Consider a leucine on one helix of our target, thiamine phosphate synthase from Ruminococcus sp. It offers a binder two things at once: a greasy side chain to lean against and a backbone available for hydrogen bonding.

Here is the target: MKIDNKTLMLYAVTDRGCLQGISLEEAVEQAILGGVGVVQLREKNISEYELLKEAEKLLKVCHKYSVPLIINDDYEIALKCGADGVHVGIEDAPVSEIRQIAGKDFIIGATAKTV

And here is our starting nanobody: EVQLVESGGGLVQAGDSLRLSCTASGRTISPVLMAWFRQAPGKEREFVSVIRMFDGSTDYADSVRGRFSISADSAKNTVYLQMNSLKPEDTAVYYCAVEFRYDRDSIRDRSFYKHWGQGTQVTVSS

Predicted starting complex, target first:
Amino acid sequence: MKIDNKTLMLYAVTDRGCLQGISLEEAVEQAILGGVGVVQLREKNISEYELLKEAEKLLKVCHKYSVPLIINDDYEIALKCGADGVHVGIEDAPVSEIRQIAGKDFIIGATAKTV
Amino acid sequence: EVQLVESGGGLVQAGDSLRLSCTASGRTISPVLMAWFRQAPGKEREFVSVIRMFDGSTDYADSVRGRFSISADSAKNTVYLQMNSLKPEDTAVYYCAVEFRYDRDSIRDRSFYKHWGQGTQVTVSS
Repeated sequence: MKIDNKTLMLYAVTDRGCLQGISLEEAVEQAILGGVGVVQLREKNISEYELLKEAEKLLKVCHKYSVPLIINDDYEIALKCGADGVHVGIEDAPVSEIRQIAGKDFIIGATAKTV
Repeated sequence: EVQLVESGGGLVQAGDSLRLSCTASGRTISPVLMAWFRQAPGKEREFVSVIRMFDGSTDYADSVRGRFSISADSAKNTVYLQMNSLKPEDTAVYYCAVEFRYDRDSIRDRSFYKHWGQGTQVTVSS
């Protein structure tokens, strides 16, 4: 899935600490209905299995509205679930291998890199 | 690059069993899907079975469902195909395929898989 550059995009990062009585899926859907055009899944202190299951649920919601889902840091989860991209904050992510696997439309965002 | 080593083919009689195996290597990132396809003489390469390495979920072509069983050893990047109640129409070259990303709608599609073994012959006589 590509980001459409003809439309102003609102970018949301998930924060489980801000949920009050609703599921993360419900919160993401409401954000999308409110105009969010890209969602990043960010979770801490959960197992890989739980993160993958959560990512699959959010992918279903996001893709219902043609919104890309980006996984924070964990490029293996992004590949395993078929997410639209990954945001890497660490220097040792194998960016060239990820690109080769996922193709030209896969989104790779980064905070900092060492050459 | 990616290397796939298949084994376990052979000549057997109808009703017999065989077990194929395939090991993937050559990448830092682990396999996400490992699949079996087969090609009989004069026919197109067709889907047989696939396993999702993460959770072990599987899918099968209708022609083999109930007779073939796919399994994996994720620690060894290895997939197995247990083929029971073999029939002459199962005669084919069996190919292992691997992909390093998931796409739910493409798991049966041979064009989705970029990495293939050289194949192992299975021959089932009457």

Every structure and outcome we discuss is a prediction from modelled complexes, not a measurement. Numbering runs sequentially along each chain, without an antibody scheme.

That leucine is Leu79. In the binder's CDR1, Ile29 nestles against it and target Tyr75, Glu97 and Ile101. In CDR2, Arg52 pairs with target Glu56, while Phe54 rests on target Tyr49 and Leu52. In CDR3, Phe100 and Arg101 meet target Ile101, and Tyr102 bonds to the Leu79 backbone. This design is our baseline, and edits carry forward only when a round improves on the baseline.

Problem: Can you tell me whether F54L+D55W+R101W is predicted to bind less or more avidly than the baseline?

Solution: Far less avidly. The edits remove the binder's aromatic ring from target Tyr49 and Leu52, enlarge the uncommitted Asp55, and replace the arginine lying on target Ile101. No reliable pose emerges, so we cannot say which change does the harm.

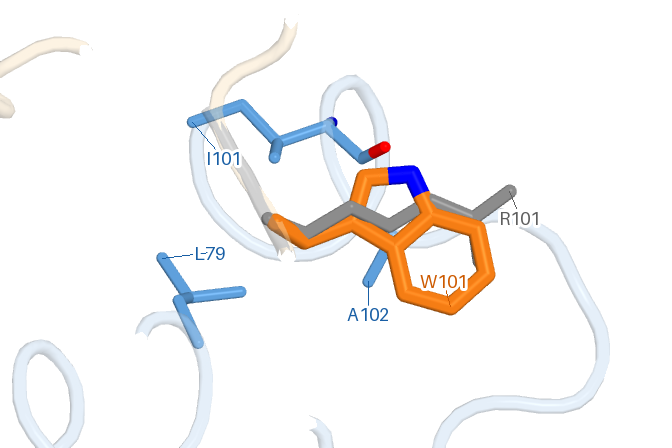
R101W is shown near target Leu79, Ile101 and Ala102, with the old side chain gray, the new one orange and target residues blue. Here and below, any dashes link polar atoms that lie close in one sampled model; only those that persist from model to model count as bonds in the text.

Problem: How does I29V+R52K+D55R affect the computed favourability of binding?

Solution: It drops steeply, and the complex has no dependable arrangement. Valine offers target Tyr75 and Leu79 one carbon fewer, and binder position 55 reverses its charge. Lysine keeps the charge of Arg52 but lacks its forked tip, which may be what suits target Glu56.

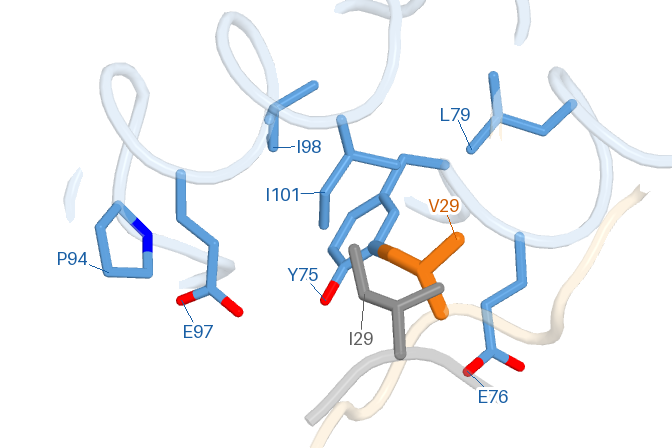
I29V is shown among target Tyr75, Leu79, Glu97 and Ile101.

Problem: Would we expect R27L+R101D to bind less well than the baseline?

Solution: Yes, much less well, by prediction. Both binder arginines lie against target Ile101, and Arg27 also meets target Glu97. Losing two positive charges and adding a negative one plausibly sits badly near that glutamate, although the variant cannot be placed well enough to check.

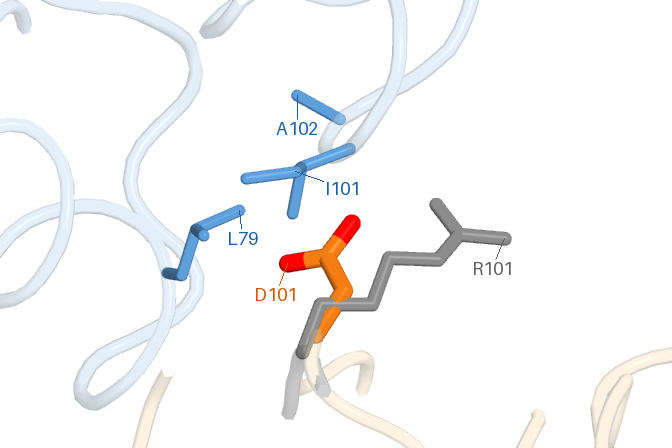
R101D is shown beside target Leu79, Ile101 and Ala102.

Problem: Is I29V+V32I+R101H modelled to bind less or more avidly?

Solution: Far less avidly. The binder loses a carbon beside target Leu79, gains one against target Lys80, and brings a shorter ring to target Ile101. Two of these edits look conservative, yet the combination leaves no trustworthy pose, and thus no contacts to explain the result.

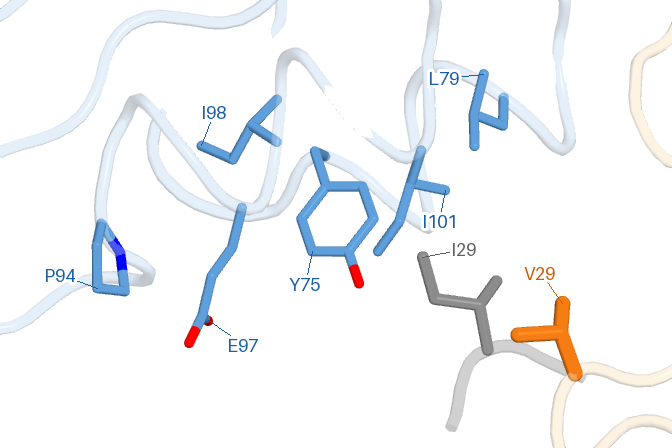
I29V appears with target Tyr75, Leu79, Pro94 and Ile101.

Problem: What does V32W+F100M do to the predicted favourability of binding?

Solution: It goes down a long way. Binder Val32 sits against target Lys80, where a bulky tryptophan may not fit, and methionine replaces the rigid ring on target Ile101 with a flexible chain. With the binder's placement uncertain, crowding is only a guess.

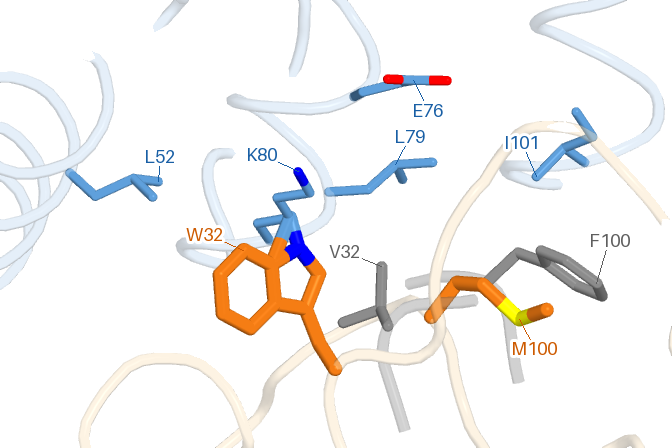
V32W and F100M are shown with target Glu76, Leu79, Lys80 and Ile101.

Problem: Would T28I+F100N be expected to bind less well than the baseline?

Solution: No, about as well in the model. Binder position 28 loses its backbone hydrogen bond to target Glu97, and Asn100 leaves target Ile101 and merely grazes Leu79. Binder Ile29 trades target Leu79 and Glu97 for Glu76, while Phe54 picks up target Lys53 and Asp55 approaches the like-charged target Glu56. The gains perhaps offset the losses, and we keep the baseline.

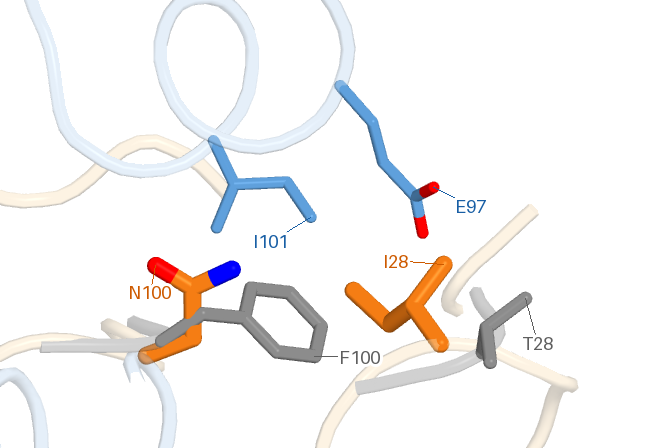
F100N and T28I are shown with target Glu97 and Ile101.

Problem: Can you say whether T28N+R52M+Y102D is predicted to bind less or more avidly?

Solution: Far less avidly, with no convincing pose. Methionine cannot reproduce the salt bridge from binder Arg52 to target Glu56. Aspartate at 102 could still bond through its backbone to target Leu79, but it puts a charge where a ring meets target Cys81. Either could be costly, and T28N cannot be excused either.

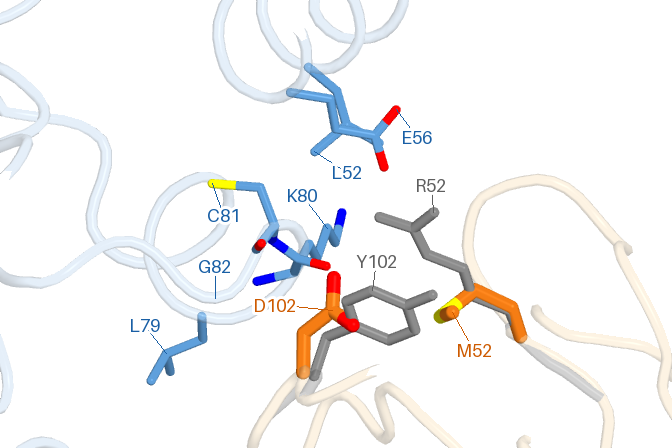
Y102D and R52M are laid onto the baseline's pose, near target Glu56, Leu79, Lys80 and Cys81.

Problem: How is the computed favourability of binding affected by I29V+R101W?

Solution: It is essentially unaffected. Binder Val29 loses target Tyr75 but holds Leu79, Glu97 and Ile101. Binder Trp101 adds contact with target Leu79 and a hydrogen bond to the backbone of target Ile101, possibly compensating. Both edits occur in earlier, heavy losses, which warns us against blaming every member of a group. Neither carries forward.

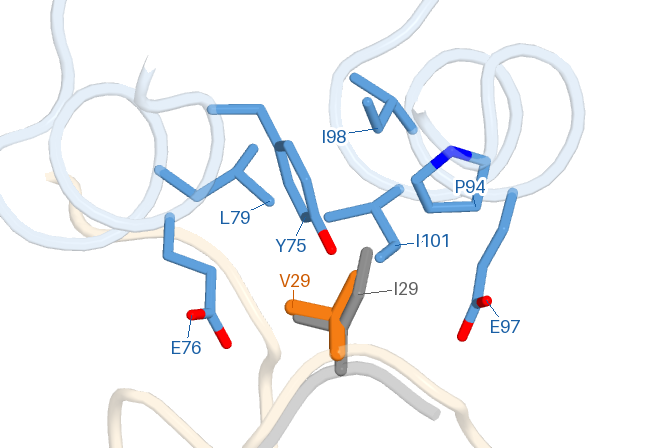
I29V is drawn with target Tyr75, Leu79, Glu97 and Ile101.

Problem: Would we expect F54W+Y102Q to bind less well than the baseline?

Solution: No, it is predicted to bind better, and it becomes our baseline. Binder Trp54 keeps target Tyr49 and Leu52 and spreads onto Lys53, Glu56 and Lys80. It also hydrogen bonds to the target Lys80 backbone, a bond that binder Arg52 gives up. Gln102 preserves the backbone pairing with target Leu79 and touches Cys81 and Gly82, while binder Arg101 now reaches Leu79 too. Tryptophan's broader ring and its NH donor make an attractive explanation, but this round does not separate the two edits.

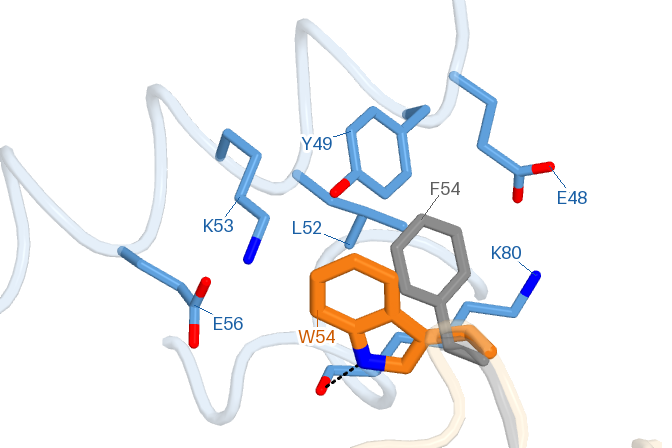
F54W is shown among target Tyr49, Leu52, Lys53, Glu56 and Lys80.

Problem: Is T28N+I29V modelled to bind less or more avidly than this new baseline?

Solution: Less avidly. Binder Asn28 loses a faint contact with target Glu97, and Val29 only brushes target Tyr75, Glu76 and Ile101. In CDR3, Phe100 and Arg101 both stop packing against target Ile101. A looser CDR1 may therefore unsettle the neighbouring loop in this setting.

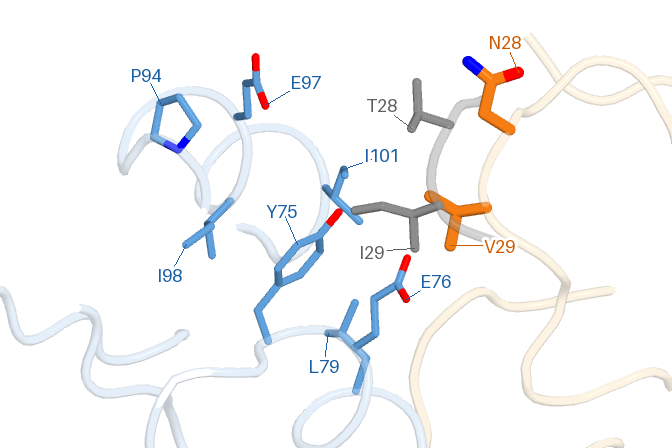
I29V and T28N are shown near target Tyr75, Glu76, Glu97 and Ile101.

Problem: What happens to the predicted favourability of binding with I29T+V32W?

Solution: It falls sharply, and no pose can be trusted. Threonine brings a hydroxyl to the greasy patch of target Tyr75, Leu79 and Ile101, and tryptophan again adds bulk by target Lys80. Both are plausible liabilities.

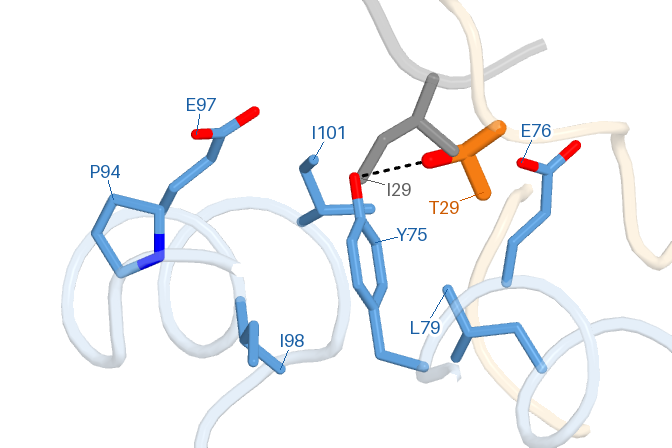
I29T is shown with target Tyr75, Leu79, Glu97 and Ile101.

Problem: Would T28K+D55N be expected to bind less well than the baseline?

Solution: Yes, less well in the model. Binder Lys28 gains a backbone hydrogen bond to target Glu97, but neutral Asn55 forfeits the salt bridge that Asp55 makes with target Lys53 in this baseline. Binder Arg52 also loses its bridge to target Glu56, and the bond to the target Lys80 backbone passes from Trp54 to Gln102. The weakened charge pairing in CDR2 probably outweighs the gains.

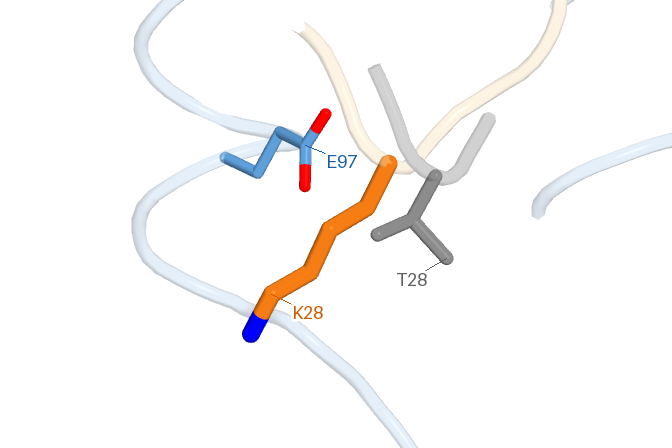
T28K is shown beside target Glu97.

Problem: May I ask whether I29L+D55Y+R101Y is predicted to bind less or more avidly?

Solution: Far less avidly. Leucine branches differently from isoleucine against target Tyr75 and Leu79, binder Tyr55 has no charge for target Lys53, and binder Tyr101 replaces an arginine bonded to the target Ile101 backbone. Without a credible pose, we cannot divide the blame.

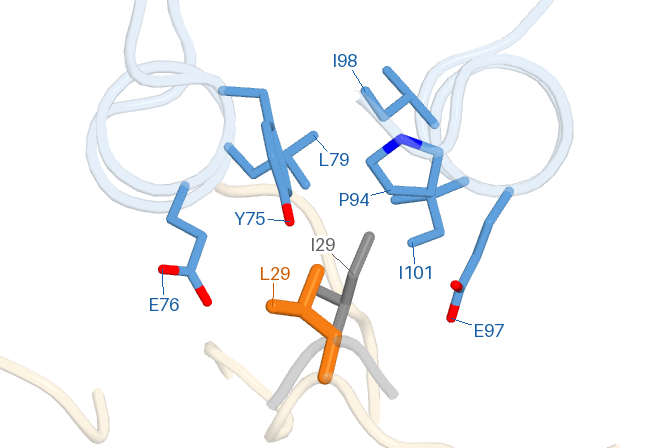
I29L is laid onto the baseline's pose, among target Tyr75, Leu79, Glu97 and Ile101.

Problem: How does I29F+R52K affect the computed favourability of binding?

Solution: It goes down greatly. Binder Phe29 actually touches more, adding target Pro94 and Ile98. But Lys52 makes no lasting contact, so the bridge to target Glu56 disappears, and Trp54 comes away from target Tyr49, Leu52 and Glu56. Extra packing in one loop apparently cannot pay for a disengaged CDR2.

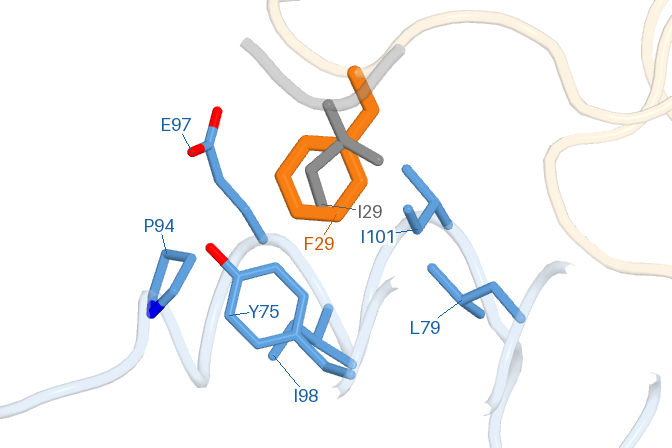
I29F is shown with target Tyr75, Leu79, Pro94 and Ile98.

Problem: Would we expect F100L+R101M to bind less well than the baseline?

Solution: No, the prediction is about level, so the baseline stands. Binder Leu100 still rests on target Ile101. Met101 gives up arginine's packing and hydrogen bond there, keeps target Leu79 and Ala102, and reaches Gly82 and Phe106. This suggests that binder position 101 needs no positive charge.

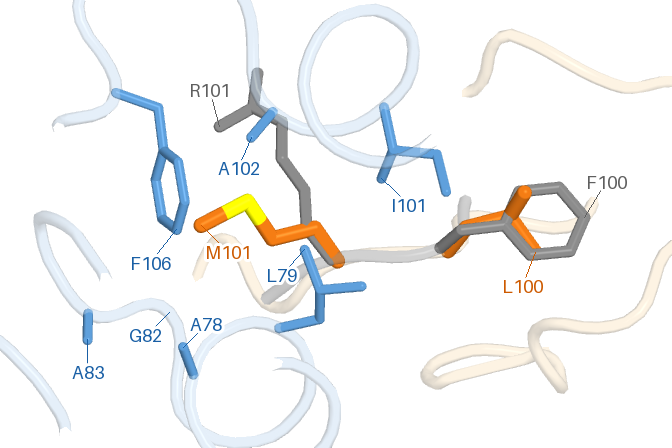
R101M and F100L are shown with target Leu79, Gly82, Ile101 and Phe106.

Problem: Is R101Y+Q102Y+D109S modelled to bind less or more avidly?

Solution: More avidly, and all three edits enter the baseline. Binder Tyr101 covers target Leu79, Gly82, Ala102 and Phe106, as methionine does, and replaces arginine's bond to the target Ile101 backbone with one to that of Ala83. A ring tipped with a hydroxyl seems well suited to a nonpolar patch edged by backbone. Position 102 returns to tyrosine, dropping target Gly82 but keeping Cys81 and the Leu79 bond. Binder position 109 makes no steady contact before or after, and Arg27 gains packing on target Glu97. No edit earns the credit alone; remember that R101Y fares badly alongside I29L+D55Y.

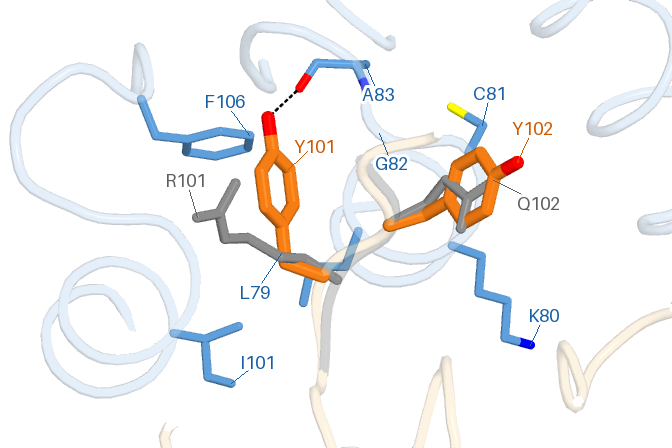
R101Y and Q102Y are shown with target Leu79, Cys81, Gly82, Ala83 and Phe106.

Problem: What does I29R+S30N do to the predicted favourability of binding?

Solution: It plunges, leaving the binder's placement unresolved. Binder Ser30 only skims target Glu76, whereas Ile29 lies against target Tyr75, Leu79 and Ile101. A long, charged arginine in that greasy setting is the likelier culprit, and the baseline stands.

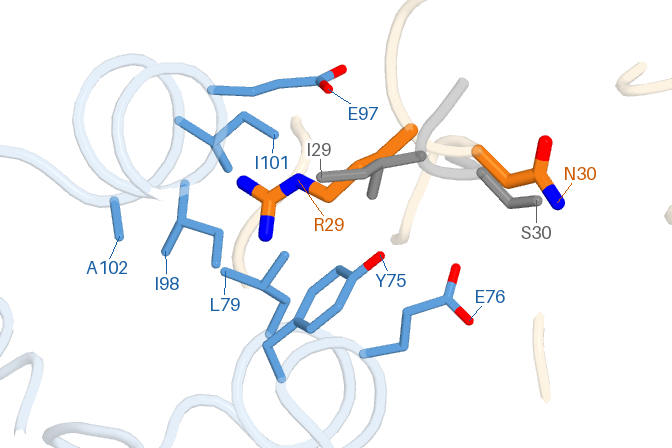
I29R and S30N are laid onto the baseline's pose, near target Tyr75, Glu76, Leu79 and Ile101.

Our best design overall is therefore this one: EVQLVESGGGLVQAGDSLRLSCTASGRTISPVLMAWFRQAPGKEREFVSVIRMWDGSTDYADSVRGRFSISADSAKNTVYLQMNSLKPEDTAVYYCAVEFYYDRDSIRSRSFYKHWGQGTQVTVSS

It differs from the start by F54W+R101Y+D109S and is predicted to bind far better, with moderate confidence in the modelled interface.

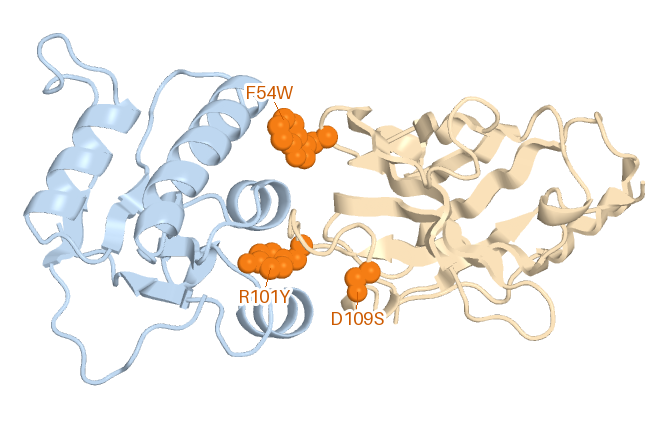
The final complex has the target in pale blue, the binder in pale orange, and the side chains that differ from the start as orange spheres.

So what does this target want? The predictions favour aromatic side chains that can also hydrogen bond to its backbone: tryptophan at binder position 54, between target Tyr49, Leu52 and Lys80, and tyrosine at 101, beside target Leu79, Ala83 and Phe106. They favour keeping isoleucine at 29 against target Tyr75, Leu79 and Ile101, arginine at 52 for target Glu56, and aspartate at 55. Binder position 102 holds target Leu79 through its backbone, as either tyrosine or glutamine, and position 100 seems to allow some variety.

They discourage polar, charged or bulky replacements at binder position 29, tryptophan at 32, aspartate at 101 or 102, and disruption of the charge pairing in CDR2. Each of these lessons is an inference, because every round changes more than one residue.